An antibody Fv on the basic face of a YegP family protein

An asparagine in a loop, followed directly by two lysines, is the most distinctive feature of this site. Five residues of the starting antibody's heavy chain converge on it, while the light chain covers the ground beside it. The target is a YegP family protein from the Bacteroidota/Chlorobiota group, and the sequence used may be one domain of a longer protein. The binder is an antibody Fv, made of a heavy chain variable domain (VH) and a light chain variable domain (VL). Structures and binding outcomes alike are computed here, not measured, so experiments could disagree with them.

Target: MKNPKFQIYTGANKKVYFRLKSGNGQVVLQSQGYKTKAGAKAGVASVKTHARSVKNFDVKQSKNGKYHFNLISKNKQIVGSSQMYTEKRGCNNGMGAVKKNASSKIEDLT

Starting design: VH: QVQLQESGPGLVAPSQSLSITCTVSGFSLTSYDVNWVRQPPGKGLEWLGMILDDGDTLYNSALKSRLSISKDNSKSQVFLKMNSLHTDDTARYYCARFDKDRLDYWGQGTTLTVSS VL: DIVLTQSPASLSASVGETVTITCRASGNVYIDLAWYQQKQGKSPQLLVYYASTLADGVPSRFSGSGSGTQYSLKINSLQPEDFGSYYCQHSYRSPITFGGGTKLEIK

The predicted pose of the binder on its target:
Amino acid sequence: MKNPKFQIYTGANKKVYFRLKSGNGQVVLQSQGYKTKAGAKAGVASVKTHARSVKNFDVKQSKNGKYHFNLISKNKQIVGSSQMYTEKRGCNNGMGAVKKNASSKIEDLT
Amino acid sequence: QVQLQESGPGLVAPSQSLSITCTVSGFSLTSYDVNWVRQPPGKGLEWLGMILDDGDTLYNSALKSRLSISKDNSKSQVFLKMNSLHTDDTARYYCARFDKDRLDYWGQGTTLTVSS
Amino acid sequence: DIVLTQSPASLSASVGETVTITCRASGNVYIDLAWYQQKQGKSPQLLVYYASTLADGVPSRFSGSGSGTQYSLKINSLQPEDFGSYYCQHSYRSPITFGGGTKLEIK
Repeated sequence: MKNPKFQIYTGANKKVYFRLKSGNGQVVLQSQGYKTKAGAKAGVASVKTHARSVKNFDVKQSKNGKYHFNLISKNKQIVGSSQMYTEKRGCNNGMGAVKKNASSKIEDLT
Repeated sequence: QVQLQESGPGLVAPSQSLSITCTVSGFSLTSYDVNWVRQPPGKGLEWLGMILDDGDTLYNSALKSRLSISKDNSKSQVFLKMNSLHTDDTARYYCARFDKDRLDYWGQGTTLTVSS
Repeated sequence: DIVLTQSPASLSASVGETVTITCRASGNVYIDLAWYQQKQGKSPQLLVYYASTLADGVPSRFSGSGSGTQYSLKINSLQPEDFGSYYCQHSYRSPITFGGGTKLEIK
């Protein structure tokens, strides 16, 4: 099994992002853009804190019936968002992957 | 619902300047970056640049000296200007929304022909 | 700049066949790789992002894969509406670049 990890990287728009990769290499959570690496690191810490409670996962269904989730902080800000899933079961498995891997190490790609 | 729509002059003479407007709806320009991409007839896609949610710009280095991207957040409009046009600038010009790492919504494009 | 090399540049195939298009990056793009479909006369449409995640509304016969510098788009059981051009694109770092495209034609 590959090691799950957070990756912090500077995107093409010069903003700093983090993403959480599961053991199979899929991105299970993707952050907003931060102005600084320190902001992105704080976002990773927020994932570790908030992923412990199922109440902080907000499941959405798109107009074409697909599912995704947002991880929400106590301040109601979106900490990260999932990919789109065709089935609710896949979405539920994605949330489980975030919970399971929320304490993963950071790979700094900046 | 998210939409982008380009409008431009259609036909411009060589050495003149281009101005194309991208009008957006369904999202705020203060929350998303917008990109410009062009496609010459029968050819592939070429990234021109982007304007970020905070107003900073990034440009294709090969074209940087001739390009300017700006926006008016209150009017939901993004502007592309290109100086010193030549016939090789003939292309379909697209604006597209950037969502973190992907161009998830594109306009229909507007064709620019540079000809005398 | 990261250069994306697509192959093949063109491809002829019949409805019902399975095809694979490849995209090689000149440097690691860390799965920040998207695929777009462009039907003739239309705008590009997002198919895949993060190398393997299907965009909303994309049929499951499309699949993306890859990591590092090597990426692929696979189309199972081609349908008439799948013919057109396909582009890969990375957003790992500035500038954004596209592959040269693959034209998929009916045989």

Residues are numbered sequentially along each chain, not by an antibody numbering scheme. The asparagine is target N13. VH M50, L52, L58 and F98 pack against it, and VH D33 hydrogen-bonds to it while forming a salt bridge with target K15. VH D53 also pairs with K15. On the light chain side, VL D32 forms a salt bridge with target R19, VL I31 and Y50 lie over V27 and its surroundings, and VL S91, S94 and I96 meet A12. The site is thus a mixture: positive charges from K14, K15, R19, K21 and K35, polar side chains such as Q30, and small nonpolar patches between them. Each round below tests one or two substitutions against the reference, meaning the best design so far.

The first round pairs VH K100Y with VL R93L. In the starting design, VH K100 lies in CDR-H3 and packs on target Y17 and Q30, while VL R93, in CDR-L3, makes only slight contact with T10, G11 and A12. The double variant is less likely to bind, by the model, and the starting design remains the reference. Neither new side chain is placed with confidence, so there are no contacts to explain the drop, and the two changes cannot be separated.

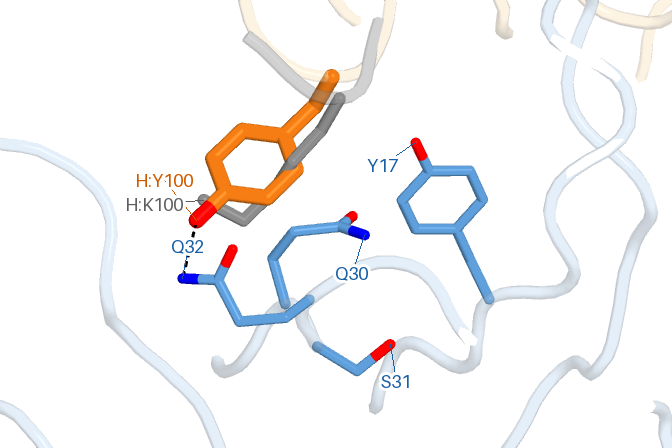
VH K100Y in close-up, with the old side chain gray, the new one orange and target residues Y17, Q30, S31 and Q32 blue. Here and below, any dashes link polar atoms that lie close in one sampled model; the discussion ignores those that don't recur across predictions.

The next round changes VL R93 alone, as R93F. The arginine sits at the edge of the interface, grazing T10, G11 and A12 of the target. Predicted binding is reduced, and the substitution is dropped. The phenylalanine has no reliable position in the model. One possible reading is that a large, nonpolar ring finds no good partner beside these small residues.

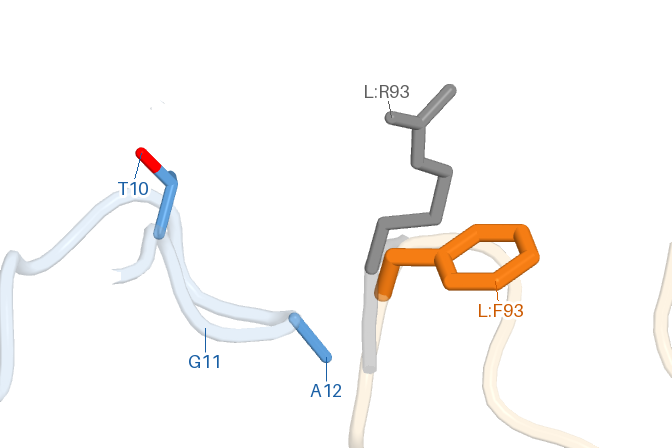
VL R93F in close-up, with target residues T10, G11 and A12.

Attention moves to CDR-L1 with VL Y30H. The tyrosine packs on target L109, and its backbone hydrogen-bonds to R19. This substitution is predicted to be very helpful, and the new design becomes the reference. Yet H30 keeps both contacts: the backbone bond to R19 and the packing on L109. The listed contacts therefore do not account for so large a gain. Histidine is smaller and more polar than tyrosine, which may suit this spot, but that is only a guess.

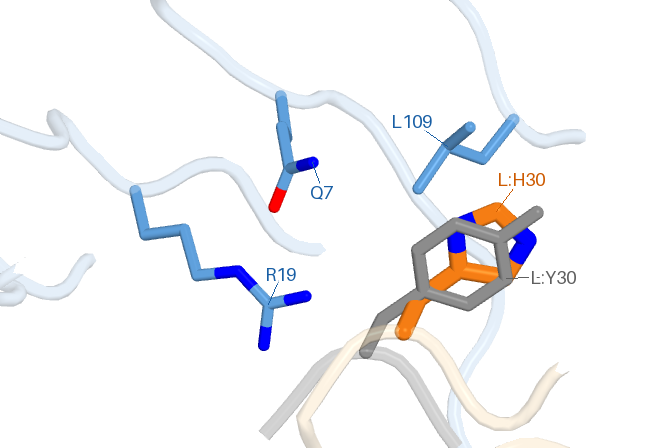
VL Y30H in close-up, with target residues Q7, R19 and L109.

In CDR-H2, the following round tests VH L52Q. L52 is one of the nonpolar side chains packed on target N13. By the model, the variant is much less likely to bind, and L52 stays. No dependable placement of the glutamine emerges. Glutamine is close to leucine in size but polar, so the likely loss is the nonpolar character of this packing position.

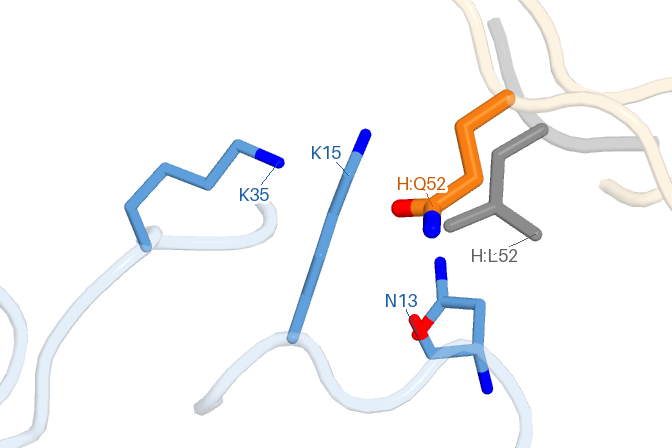
VH L52Q in close-up, with target residues N13, K15 and K35.

Two neighbors in CDR-H3 now change together: VH K100N and VH D101M. K100 packs on target Y17 and Q30, and D101 only just reaches Y9 and Q30. Together, the substitutions improve predicted binding, and the pair is carried forward into a new reference. N100 still packs on Y17 and Q30, and it adds a hydrogen bond to Y9 and another from its side chain to the backbone of S31. M101 packs on Y9, G11 and Y17. A short polar side chain and a long nonpolar one plausibly suit this mixed surface better than two charges do, though this round cannot say how much each contributes.

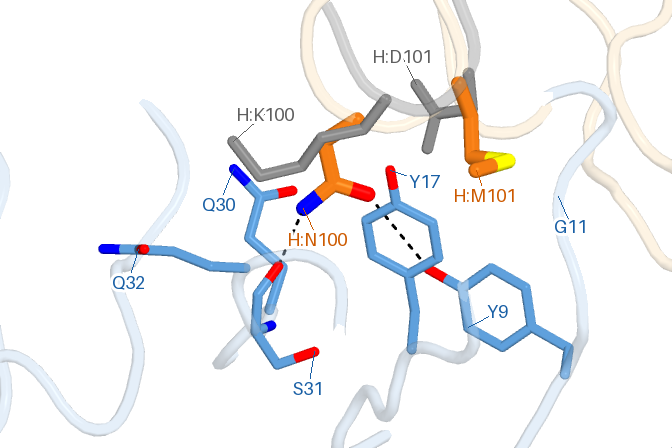
VH K100N and D101M in close-up, with target residues Y9, G11, Y17, Q30, S31 and Q32.

VH N100G then examines one half of that pair while M101 stays in place. At stake are the asparagine's hydrogen bonds to Y9 and to the backbone of S31, along with its packing on Y17 and Q30. The change is predicted to be harmful, and N100 is retained. G100 makes only faint contact with N13 and Y17. M101 shifts as well, giving up Y9, G11 and Y17 for Q30, while VL Y50 gains packing on R19. Since glycine has no side chain, the loss of the asparagine's hydrogen bonds is the simplest explanation.

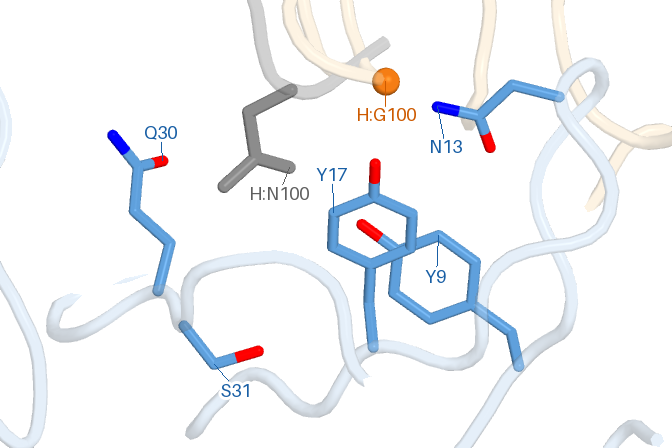
VH N100G in close-up, with target residues Y9, N13, Y17, Q30 and S31.

A round across both chains combines VH D54E with VL I31T. In the reference, VH D54 forms a salt bridge with target K35, and VL I31 packs on R19. The combination lowers predicted binding and is not adopted. E54 no longer pairs with K35 and comes only lightly near K15, while T31 trades packing for a hydrogen bond to K21. Losing a salt bridge and a nonpolar contact would fit the result, but the round does not show which matters more.

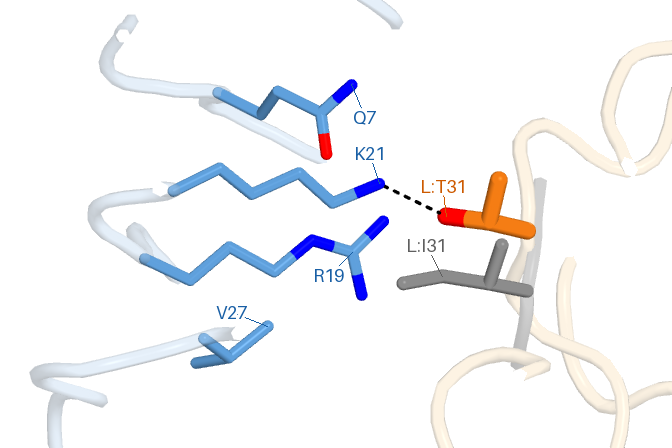
VL I31T in close-up, with target residues Q7, R19, K21 and V27.

VL H30Y, which restores the starting residue, is next tried alongside VL R93H. H30 has its backbone hydrogen bond to R19 and its packing on L109, and R93 lightly touches G11 and A12. The pair is less likely to bind than the reference, by the model, so H30 and R93 both remain. Y30 makes the same contacts as H30, and H93 has only a weak brush with A12. The contacts leave the decline unexplained, and it cannot be assigned to either position.

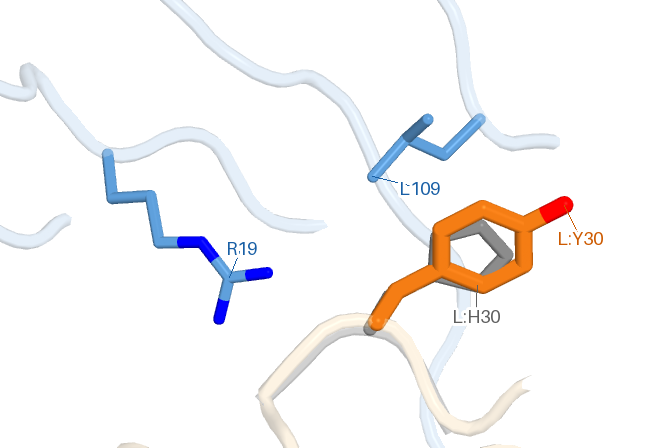
VL H30Y in close-up, with target residues R19 and L109.

Position 31 of VL returns on its own, with I31V. The isoleucine packs on target R19, and valine is the same kind of side chain, one carbon shorter. Even so, predicted binding is strongly reduced, and the isoleucine is kept. V31 hardly reaches R19. The likely reason is size: the shorter side chain gives up most of the packing.

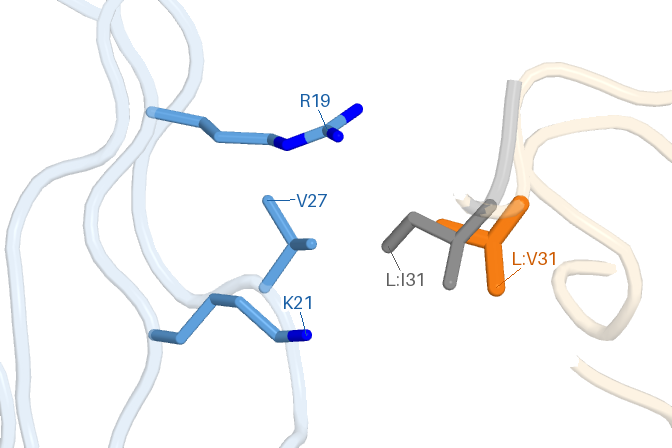
VL I31V in close-up, with target residues R19, K21 and V27.

The next pair is VH N100G with VL S94F. N100 contributes its hydrogen bonds to Y9 and the S31 backbone and its packing on Y17 and Q30, while S94, in CDR-L3, packs on A12. Together, these substitutions are predicted to be harmful, and neither is taken up. G100 is again left with slight contact to N13 and Y17. F94 leaves A12 and packs on K14, and M101 exchanges G11 for Q30. The missing asparagine side chain probably contributes, as it does when N100G is made alone, but the effect of F94 remains unknown.

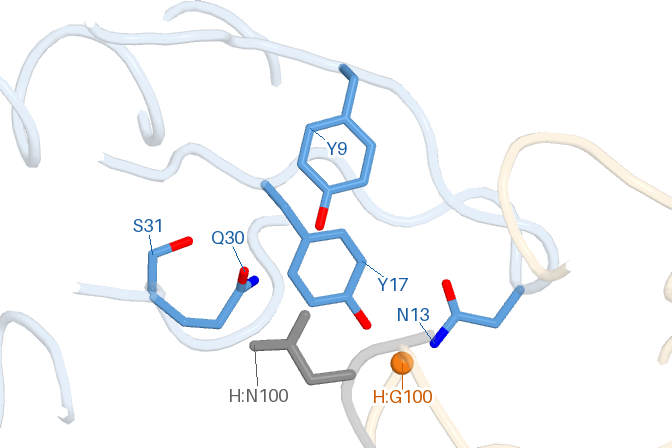
VH N100G in close-up, with target residues Y9, N13, Y17, Q30 and S31.

VL H30Y appears once more, this time with VL S94P. The histidine holds its place by R19 and L109, and the serine packs on A12. The double variant is much less likely to bind, by the model, and the reference stands. Y30 repeats the contacts of H30, and P94 touches both A12 and K14. Elsewhere, VL T53 loses its packing on Q83. These small differences do not explain so large a drop, nor do they show which substitution causes it.

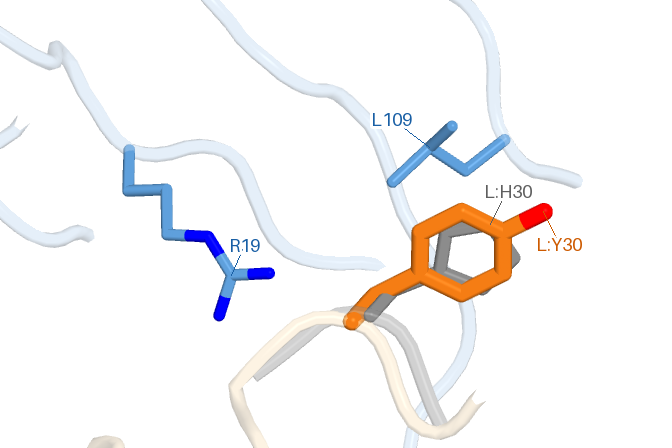
VL H30Y in close-up, with target residues R19 and L109.

VL S91G removes a side chain from CDR-L3. S91 meets target A12 through a hydrogen bond between the two backbones. Predicted binding is essentially unchanged, and the serine is kept. G91 forms the same backbone bond, which suggests that the serine side chain adds little here.

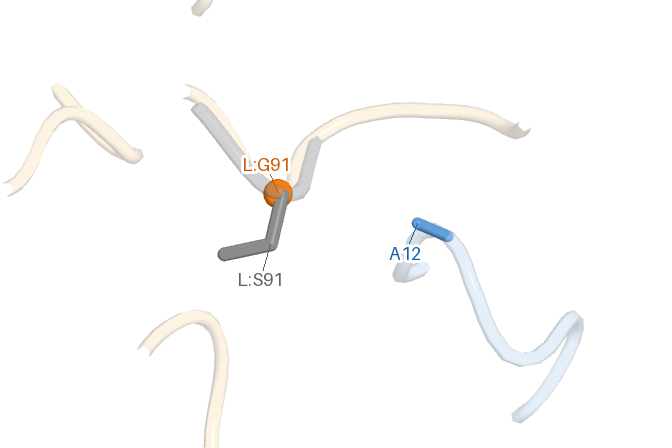
VL S91G in close-up, with target residue A12.

Still in CDR-L3, VL I96W replaces a medium-sized nonpolar side chain with a much larger aromatic one. I96 packs on A12. The substitution is predicted to be very harmful, and I96 stays. The model gives the tryptophan no trustworthy position, so its contacts cannot be read. The probable problem is bulk, since tryptophan is far larger than the isoleucine it replaces.

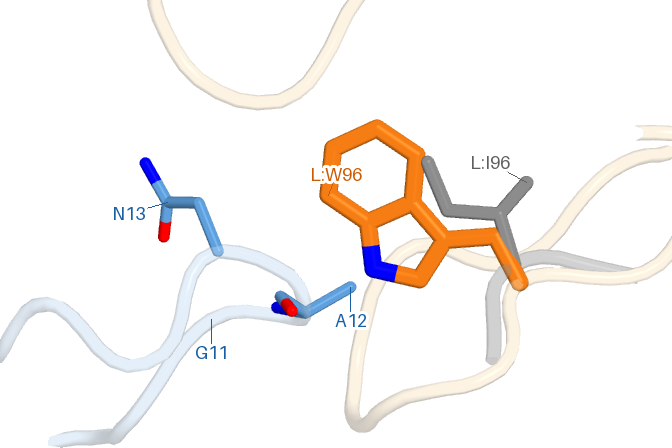
VL I96W in close-up, with the variant laid onto the earlier design's pose and target residues G11, A12 and N13 shown.

In CDR-L2, VL Y50F removes a single hydroxyl group. Y50 packs on V27 and Q30 and also hydrogen-bonds to Q30. Predicted binding is improved, and F50 enters the reference. The ring still packs on V27 and Q30, although the hydrogen bond is gone and VH M101 no longer packs on Y17. A less polar ring may simply suit the contact with V27 better, enough to outweigh the lost bond.

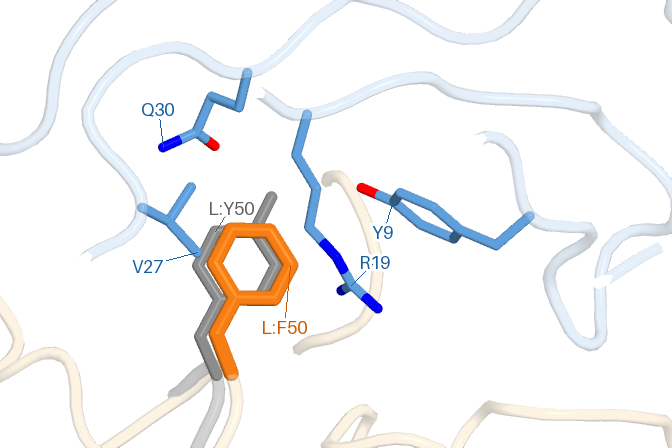
VL Y50F in close-up, with target residues Y9, R19, V27 and Q30.

VL D56E lengthens an acidic side chain in CDR-L2 while keeping its charge. In the current reference, D56 packs on target M84. The substitution is predicted to be harmless, with binding about the same, and D56 is left in place. E56 keeps the contact with M84 and adds a hydrogen bond to S62. That extra bond brings no clear benefit, perhaps because the charge is the same and the position lies toward the edge of the site.

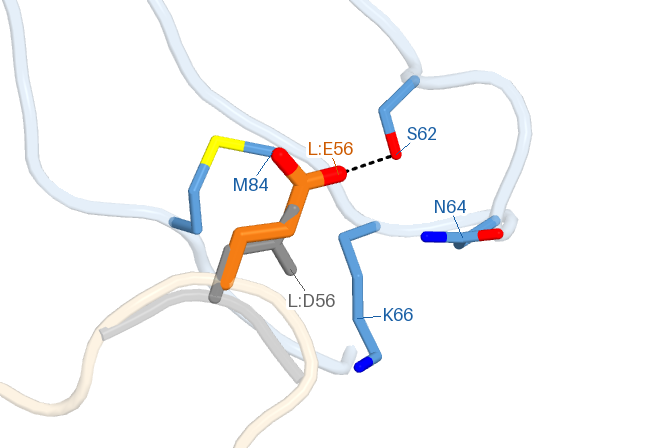
VL D56E in close-up, with target residues S62, N64, K66 and M84.

VL Y49W alters a framework residue next to CDR-L2. Y49 has only marginal contact with Q30 and Q83. By the model, the variant is less likely to bind, and the reference does not change. W49 packs on Q30, and VH M101 regains Y17, but VH R102 loses its hydrogen bond to Q30. The larger ring may gain its contact at the expense of that polar one.

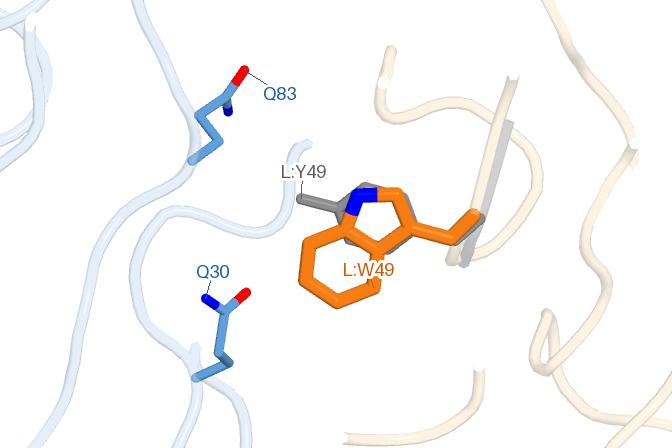
VL Y49W in close-up, with target residues Q30 and Q83.

The best design overall therefore carries four substitutions: VH K100N and D101M, and VL Y30H and Y50F. It is much more likely to bind than the starting design, by the model, and its interface is predicted with confidence.

Final design: VH: QVQLQESGPGLVAPSQSLSITCTVSGFSLTSYDVNWVRQPPGKGLEWLGMILDDGDTLYNSALKSRLSISKDNSKSQVFLKMNSLHTDDTARYYCARFDNMRLDYWGQGTTLTVSS VL: DIVLTQSPASLSASVGETVTITCRASGNVHIDLAWYQQKQGKSPQLLVYFASTLADGVPSRFSGSGSGTQYSLKINSLQPEDFGSYYCQHSYRSPITFGGGTKLEIK

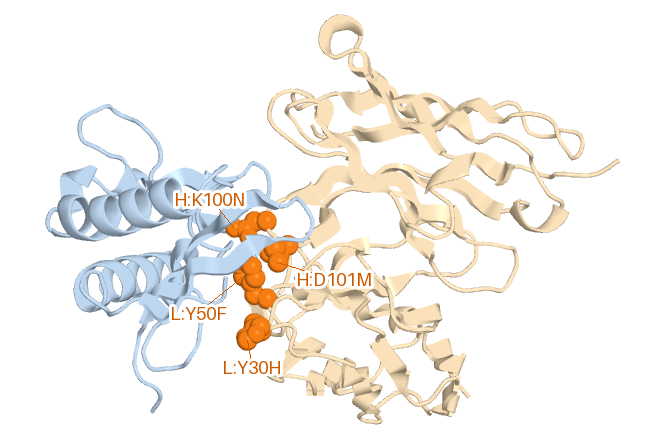
The whole final complex, with the target pale blue, the binder pale orange and the side chains that differ from the starting design shown as orange spheres.

What this target wants, as far as the predictions show, is a binder that matches its alternation of charged, polar and nonpolar ground. Around N13, VH M50, L52, L58 and F98 supply nonpolar packing, and the predictions favor keeping position 52 nonpolar. Acidic side chains face the basic residues: VH D33 and D53 at K15, VH D54 at K35, and VL D32 at R19. Only D54 is tested, and only in combination, so the case for aspartate there is tentative.

In CDR-H3, asparagine at VH 100 is favored over glycine, as its side chain can hydrogen-bond to Y9 and the S31 backbone. Methionine at VH 101 arrives with it and is never tested apart. On VL, position 31 calls for a nonpolar side chain as long as isoleucine, since even valine falls short. Position 50 favors a phenylalanine ring over V27 and Q30. Position 30 favors histidine over tyrosine, for reasons the contacts do not reveal. Position 91 needs only its backbone, and position 56 accepts either acid.

The predictions advise against tryptophan at VL 96 and VL 49, and against phenylalanine at VL 93. Leucine and histidine at VL 93, and phenylalanine and proline at VL 94, appear only in unsuccessful pairs, so the doubt about them is weaker.